Target, a bacterial CXXX repeat peptide modification system protein: MKREKVGVVTKEEGEEILKLYERKLALKEILPSLNSGLLSDEQKNELYEKVLLDTGRTNSAFQLWWDKKSSKYNWKFVENGQWTIDFDTNEIFLVTN

Starting nanobody (VHH), numbered sequentially along the chain: QVQLVESGGGLVQAGGSLRLSCAVSGRTFGRLNSGWFRQAPGKEREFVATIYKLYSLKLYADSVKGRFTISRDTAKNMVFLQMNSLKIEDTALYYCAVGFPYSRGPADQEEAYDYWGQGTQVTVSS

Modelled complex:
């Protein structure tokens, strides 16, 4: 696995994607608790639909951030490569096998 | 790196009230889910309540619904459990616990929580 720094984003840009990332994780986590038997069927149905909608919106915003920033900064790209971000430094890395 | 200290336990008559507090150290409290568990003598530790960061969703064990209220103060890094209409069966050591949103299970399971306090004793007398 090779990891190469290919860019850096601003502090504000890094905060945007960090908030989206943390919300993605929170939405994934809540689903098992909805099935735990601690909620009425009515409460489960209402929350489940809210979670599905929020997940879709959050995933779309997350992908849009990557699309916009990669277009703005023109980071190095290779086939089968992936970009990652270091949330502490706001550095962008290209990861390849 | 996260430390939890419970307080507010004590001896109270049945029908009475207590408010438990949990002080959570560390810069990550705003990112954590918070919960309360309890363990009576000779029994397994059981779930009492949790409050999720997401939507501030509150979940309660059936045995405490309507009597207990979980809350938090993110600015002060505090979690609370208001316990009303206490019963003798509520006698237990009460633990505060916190876990990251990417935990490995439902909020009523111990594995969902990464950090635990030492517990505070609540004793309900007749």
């Amino acid at each position: 696995m090779k990891r190469e720094k290919v860019g850096v984003v601003t502090k504000e840009e890094g905060e945007e994607i960090l908030k989206l990332y943390e919300r993605k994780l929170a939405l994934k986590e809540i689903l098992p608790s909805l099935n735990s038997g601690l909620l009425s069927d009515e409460q489960k149905n209402e929350l489940y639909e809210k979670v599905l909608l929020d997940t879709g919106r959050t995933n779309s915003a997350f992908q849009l951030w990557w699309d916009k920033k990669s277009s703005k900064y023109n980071w190095k790209f290779v086939e089968n490569g992936q970009w990652t971000i270091d949330f502490d430094t706001n550095e962008i890395f290209l990861v390849t096998n | 790196q996260v430390q939890l200290v419970e307080s507010g336990g004590g001896l109270v008559q049945a029908g009475g009230s207590l408010r438990l507090s949990c002080a959570v150290s560390g810069r990550t409290f705003g990112r954590l889910n918070s919960g309360w568990f309890r363990q009576a003598p000779g029994k397994e530790r059981e779930f009492v309540a949790t409050i999720y960061k997401l939507y501030s969703l509150k979940l309660y064990a059936d045995s405490v619904k309507g009597r207990f209220t979980i809350s938090r103060d993110t600015a002060k890094n505090m979690v609370f459990l208001q316990m009303n209409s206490l019963k003798i069966e509520d006698t237990a050591l009460y633990y505060c616990a916190v876990g990251f949103p990417y935990s490995r299970g439902p909020a009523d399971q111990e594995e969902a929580y990464d950090y635990w306090g030492q517990g505070t004793q609540v004793t309900v007398s007749s």

The site was a helical surface of the target and an adjoining loop. It combined nonpolar residues (Leu25, Ala26, Leu27, Ile30, Leu47 and the loop's Leu38 and Leu39) with polar ones (Glu22, Glu29, Ser33, Lys50 and Asp54). The nanobody's CDR2 covered much of the nonpolar area, CDR3 ran from target Leu25 toward the loop, and CDR1 reached Glu22 and Glu29.

All structures and all gains or losses in binding were computed, and none was checked by experiment. Each variant was built on the best design up to that point, called the template, and compared with it.

## Positions 54 and 101

L54R with P101Y gave much lower predicted affinity. Leu54 in CDR2 had rested against target Ala26, Leu27 and Ile30, and Pro101 in CDR3 against Ala26. The variant could not be placed reliably on the target. A charge on that nonpolar patch or a bulky ring beside Ala26 could each have been responsible.

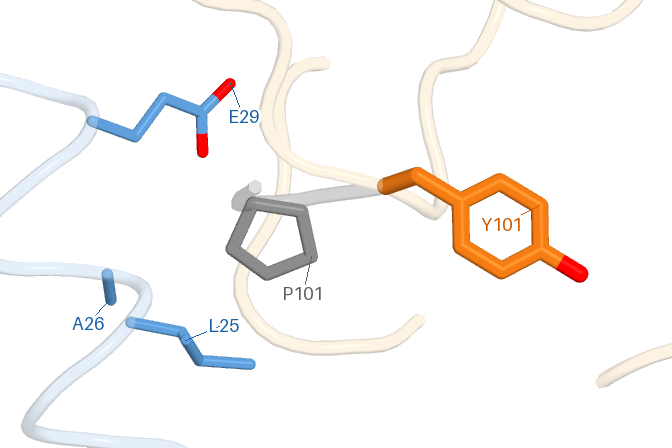
P101Y laid onto the template's pose near target Leu25, Ala26 and Glu29, with the old side chain gray, the new one orange and target residues blue. Each close-up shows one of several predicted models, with close polar atoms joined by dashes; the text follows the consensus of the predictions, so the two can differ.

## Positions 54 and 59

The variant carrying L54A and L59W underperformed badly in silico, and its binding mode was uncertain. Alanine removed most of the side chain that had covered target Ala26, Leu27 and Ile30. Tryptophan may also have been too large where CDR2's Leu59 had met target Leu38 and Leu39.

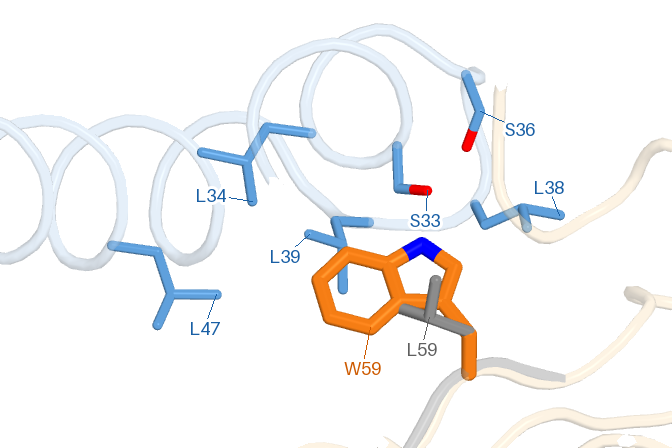
L59W laid onto the template's pose near target Leu34, Leu38 and Leu39.

## Positions 33 and 59

For N33S with L59R, the predicted effect was strongly negative. The nanobody's Asn33, in CDR1, had hydrogen-bonded to target Glu29, which a shorter serine might not reach. Arginine brought a charge to the leucines of the target loop. With no dependable model of the complex, both explanations remained conjecture.

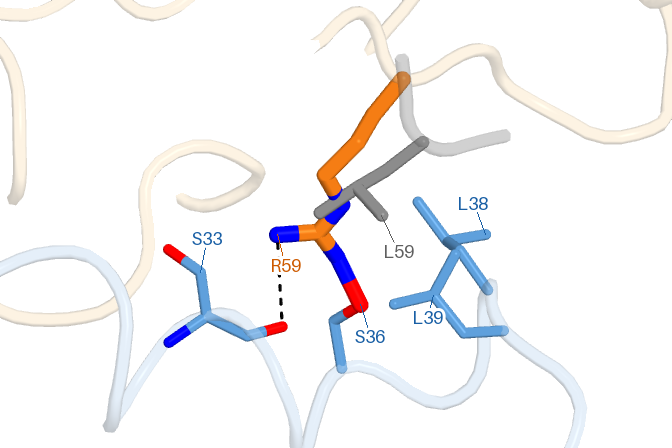
L59R near target Ser33, Leu38 and Leu39.

## Positions 59 and 100

Predicted affinity was lower with L59H and F100L, and the pose was again unresolved. Phe100 in CDR3 had only grazed target Glu29, whereas Leu59 had lain against Leu38 and Leu39. Tryptophan, arginine and histidine had now all fared poorly at 59, suggesting a preference for an aliphatic side chain, although each came with another mutation.

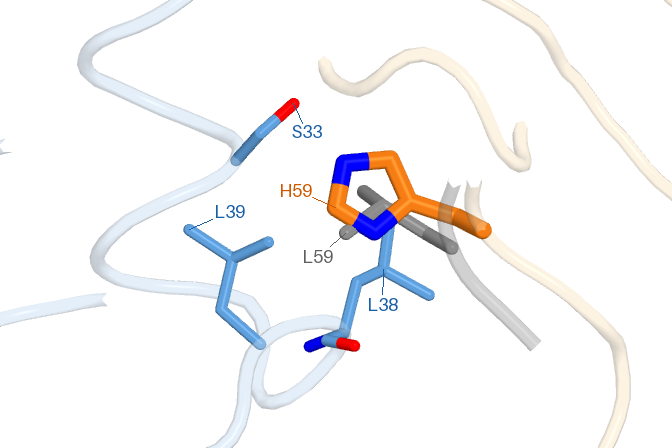
L59H beside target Ser33, Leu38 and Leu39.

## Positions 55 and 101

Y55M combined with P101M underperformed in silico. Tyr55 in CDR2 had leaned on target Lys50 and hydrogen-bonded to Asp54, a bond that methionine's side chain cannot reproduce. Replacing Pro101, next to target Ala26, may also have loosened CDR3. The prediction offered no trustworthy geometry to distinguish these possibilities.

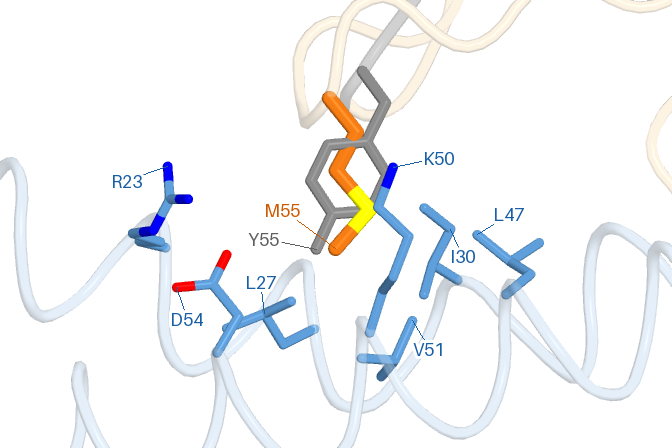
Y55M among target Leu47, Lys50, Val51 and Asp54.

## Positions 55 and 106

Y55G and P106N together had a large negative predicted effect, leaving no credible pose. Glycine removed both the ring that met target Lys50 and the hydroxyl suited to Asp54. In CDR3, a polar asparagine replaced the proline that had touched target Pro32. Both substitutions also allowed more backbone motion, a possible further cost.

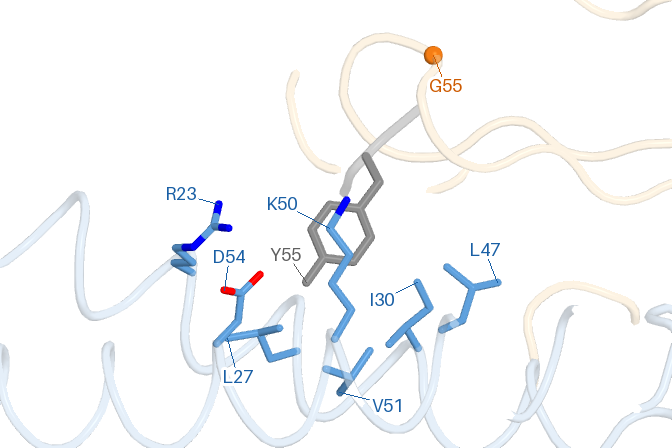
Y55G laid onto the template's pose near target Leu47, Lys50 and Asp54.

## Position 52

Y52L raised predicted affinity and became the template. Tyr52 in CDR2 had contacted target Glu29, Ile30 and Ser33, with a hydrogen bond to Ser33. Leucine kept only the Ile30 contact, while the nanobody's Tyr55 also came to lie against Ile30. The smaller side chain may have let CDR2 settle more closely around this nonpolar residue, outweighing the lost hydrogen bond.

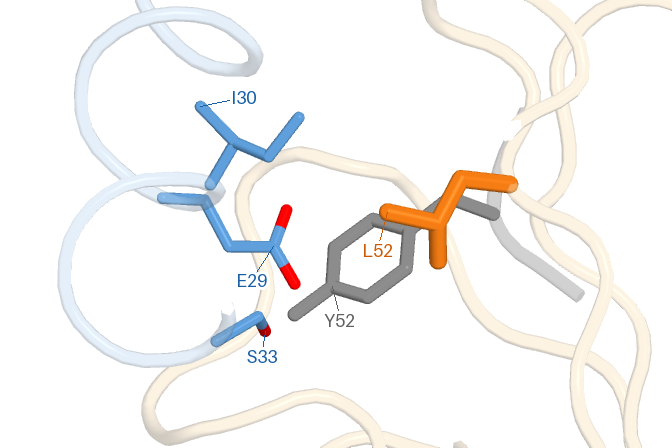
Y52L beside target Glu29, Ile30 and Ser33.

## Position 57

With L57I, predicted affinity was lower. Isoleucine touched target Ile30 and Leu47 just as leucine had. Elsewhere in CDR2, Leu59 gained contact with target Leu38, but Tyr55 lost its contact with Ile30. Branching closer to the backbone may have shifted the neighboring side chains, though the contacts gave no clear explanation.

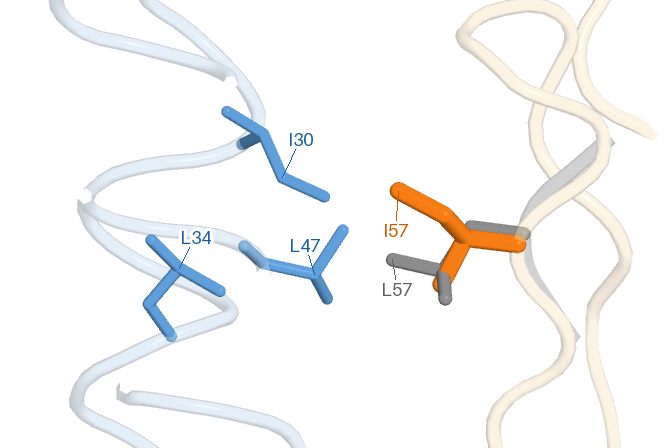
L57I near target Ile30, Leu34 and Leu47.

## Positions 107 and 114

A107V with D114E, both in CDR3, outperformed the template in silico and replaced it. Ala107 had hydrogen-bonded through its backbone to target Ser33, and Val107 bonded to that residue backbone to backbone. Neither acidic residue at 114 made a lasting target contact.

The surrounding interface rearranged. The nanobody's Tyr55 moved from target Ile30 to Leu47, Leu59 took up contact with Leu38 as framework Phe47 lost it, Tyr102 hydrogen-bonded to Glu22, and Leu54 left Ala26. Valine may have steadied the CDR3 backbone, but its contribution could not be separated from that of Glu114.

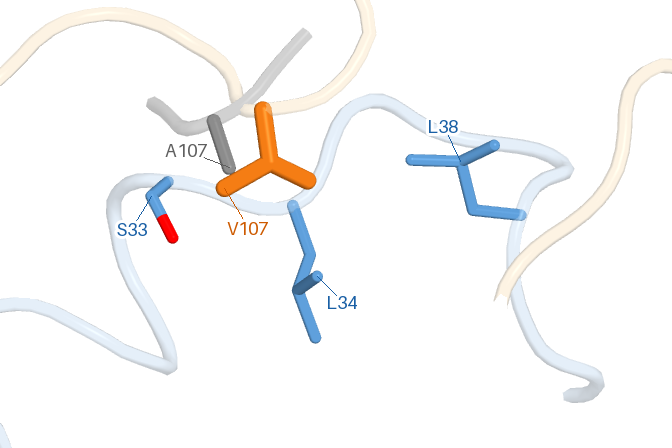
A107V next to target Ser33, Leu34 and Leu38.

## Positions 55 and 105

Predicted affinity fell sharply with Y55N and G105N, and no reliable complex emerged. In this template Tyr55 had lain along target Leu47, Lys50 and Asp54 while hydrogen-bonding to Asp54. Asparagine can form hydrogen bonds but lacks the ring's reach and surface. Gly105 in CDR3 had only brushed target Ser33, though a side chain there might have strained the loop.

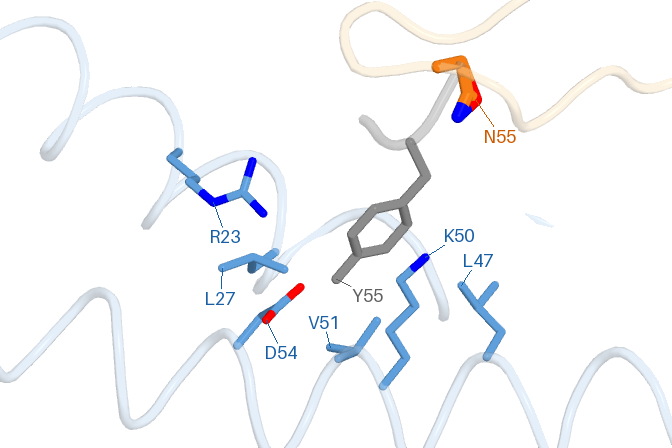
Y55N laid onto the template's pose near target Leu47, Lys50 and Asp54.

## Positions 103 and 106

The predicted effect of S103P with P106L was positive, and both mutations were carried forward. Ser103, initially hydrogen-bonded to target Glu29, had no persistent contact by this stage. Proline in its place sat against target Ala26, Glu29, Ile30 and Ser33. Leu106 kept the contact with target Asn35 that Pro106 had by then adopted, and added Ser33.

The nanobody's Leu54 regained target Ala26, Pro101 shifted from Ala26 to Glu22, and Tyr102 gave up its hydrogen bond to Glu22 while gaining contact with Ala26. A closer fit of CDR3 along the helix was the likely benefit, with the share due to each mutation unknown.

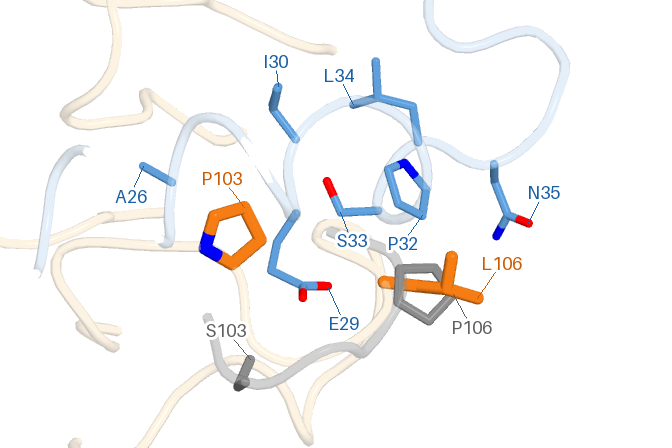
S103P and P106L along target Ala26, Glu29, Ile30, Ser33 and Asn35.

## Position 103

P103G underperformed in silico. Proline's broad contact with the target helix gave way to a faint touch on Leu25 and Glu29. The nanobody's Tyr102 lost target Ala26, Pro101 slid back from Glu22 to Ala26, and framework Lys65 switched its hydrogen bond from the backbone of Gly37 to that of Leu38. Nanobody Asn33 bonded to target Glu29 again, without making up the loss. This single mutation supported a role for proline itself, probably through both its surface and its rigidity.

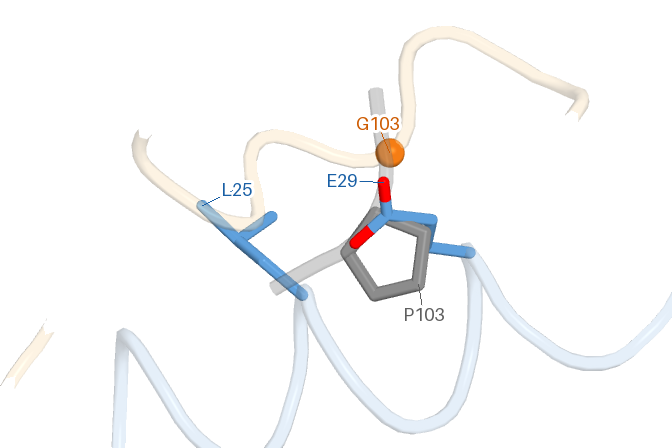
P103G near target Leu25 and Glu29, with the template laid onto the variant's pose.

## Positions 105 and 107

G105A plus V107T gave far lower predicted affinity. The slight contact at 105 moved from target Ser33 to Glu29. Thr107 touched Glu29 and hydrogen-bonded to Ser33 through both backbone and side chain, where valine had used its backbone alone.

The nanobody's Pro103 reached target Lys28 and Asn33 bonded to Glu29, while Pro101 left Glu22 for Ala26, Tyr102 lost Ala26, and Lys65 lost its bond to Gly37. Either the added methyl at 105 or the hydroxyl at 107 may have reseated CDR3, but the contacts did not account for so large a drop.

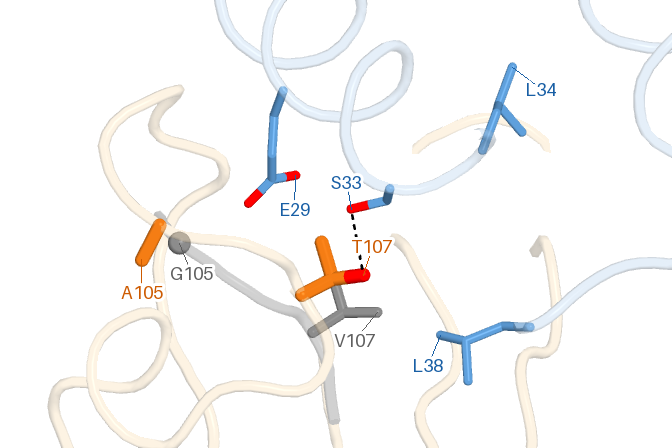
G105A and V107T near target Glu29, Ser33, Leu34 and Leu38.

## Positions 102 and 106

Y102R with L106H had a negative predicted effect. Tyr102 had covered target Glu22, Leu25 and Ala26, whereas Arg102 made only a backbone hydrogen bond to Glu29, with no salt bridge despite the nearby glutamates. His106 skimmed target Ser33 and lost Asn35.

The pose shifted, taking nanobody Pro103 off target Ala26 and Pro101 from Glu22 to Ala26. New contacts, including Leu57 with target Leu47 and Asn33 with Glu29, apparently did not offset the reduced CDR3 packing.

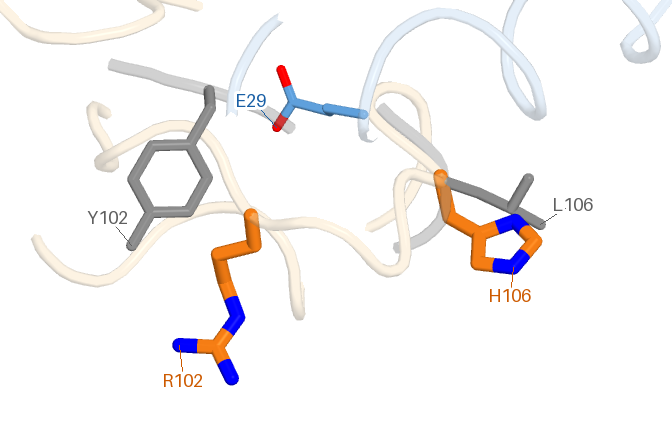
Y102R and L106H with target Glu29, the template laid onto the variant's pose.

## Position 58

K58T left predicted affinity essentially unchanged, and the template kept its lysine. Although this CDR2 position lay between the interface residues Leu57 and Leu59, neither side chain held a contact with the target, which probably explained the indifference.

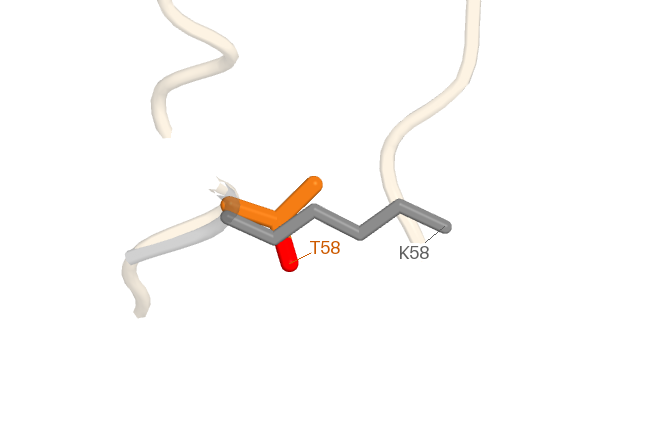
K58T, with no target residue close enough to be drawn.

## Positions 102 and 106 again

The pairing of Y102K and L106I lowered predicted affinity. Like arginine, lysine traded tyrosine's contacts with target Glu22, Leu25 and Ala26 for a backbone hydrogen bond to Glu29. Ile106, though as nonpolar as leucine, lost hold of target Ser33 and Asn35.

Nanobody Pro103 again left target Ala26, Pro101 left Glu22, and Lys65 lost Gly37, while Arg31 drew closer to Glu22 and Asn33 bonded to Glu29. Side-chain shape seemed to matter more here than complementary charge, though neither mutation was tested alone.

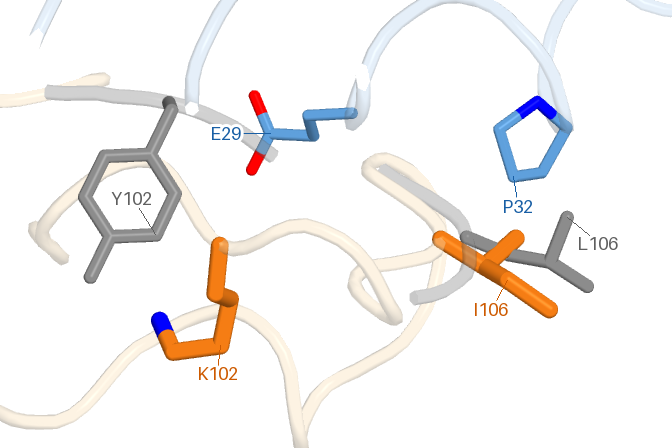
Y102K and L106I near target Glu29 and Pro32, with the template laid onto the variant's pose.

## Positions 55 and 105 again

Y55E with G105R underperformed by a wide margin in silico, and its placement on the target was uncertain. Glutamate might have paired with target Lys50, but it also put a negative charge near Asp54 and removed the ring that had covered Leu47. Arginine added considerable bulk where Gly105 had just skirted target Ser33.

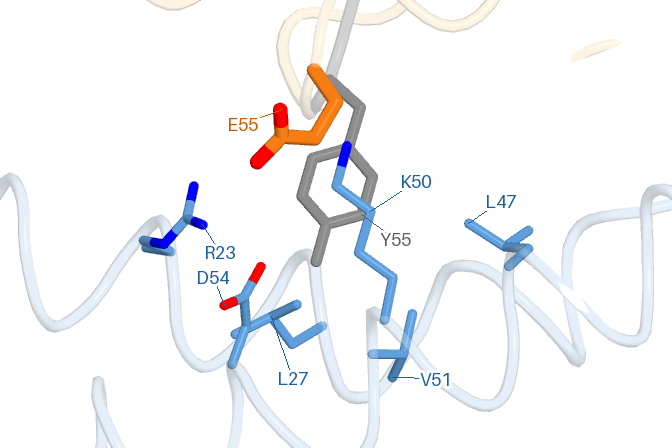
Y55E laid onto the template's pose near target Leu47, Lys50 and Asp54.

## The resulting design

The best design carried Y52L, S103P, P106L, A107V and D114E. Its predicted affinity was far higher than that of the starting nanobody, and its interface was modelled with confidence.

Final sequence: QVQLVESGGGLVQAGGSLRLSCAVSGRTFGRLNSGWFRQAPGKEREFVATILKLYSLKLYADSVKGRFTISRDTAKNMVFLQMNSLKIEDTALYYCAVGFPYPRGLVDQEEAYEYWGQGTQVTVSS

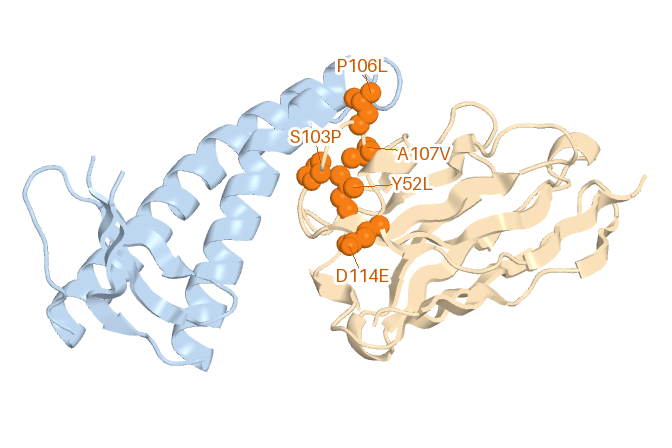
The whole final complex, with the target pale blue, the nanobody pale orange and the side chains that differ from the start as orange spheres.

## What the predictions favored

In CDR2, the predictions favored leucines against the target's nonpolar surface: Leu54 on Ala26, Leu27 and Ile30, Leu57 on Ile30, and Leu59 on Leu34 and Leu39. Leucine was preferred to tyrosine at 52 and to isoleucine at 57. Tyr55 supplied a ring for target Leu47 and Lys50 and a hydrogen bond to Asp54. Every variant altering 54, 55 or 59 fared worse, though always with a second mutation.

In CDR3, they favored close packing along the helix, with Pro101 on target Glu22, Tyr102 on Glu22, Leu25 and Ala26, a rigid Pro103 against Ala26, Glu29, Ile30 and Ser33, and Leu106 on Ser33 and Asn35. Gly105 was best left alone, and Val107 bonded to the Ser33 backbone. Polar anchors bordered this core: nanobody Arg31 with target Glu22, Lys65 with the Gly37 backbone, and Asp108 with Asn35.

The changes to avoid, on this computed evidence, were charges on the nonpolar patches, loss of the aromatic rings at 55 and 102, glycine at 103, and added bulk at 105. Extra hydrogen bonds to target Glu29 or Ser33 did not compensate for lost packing.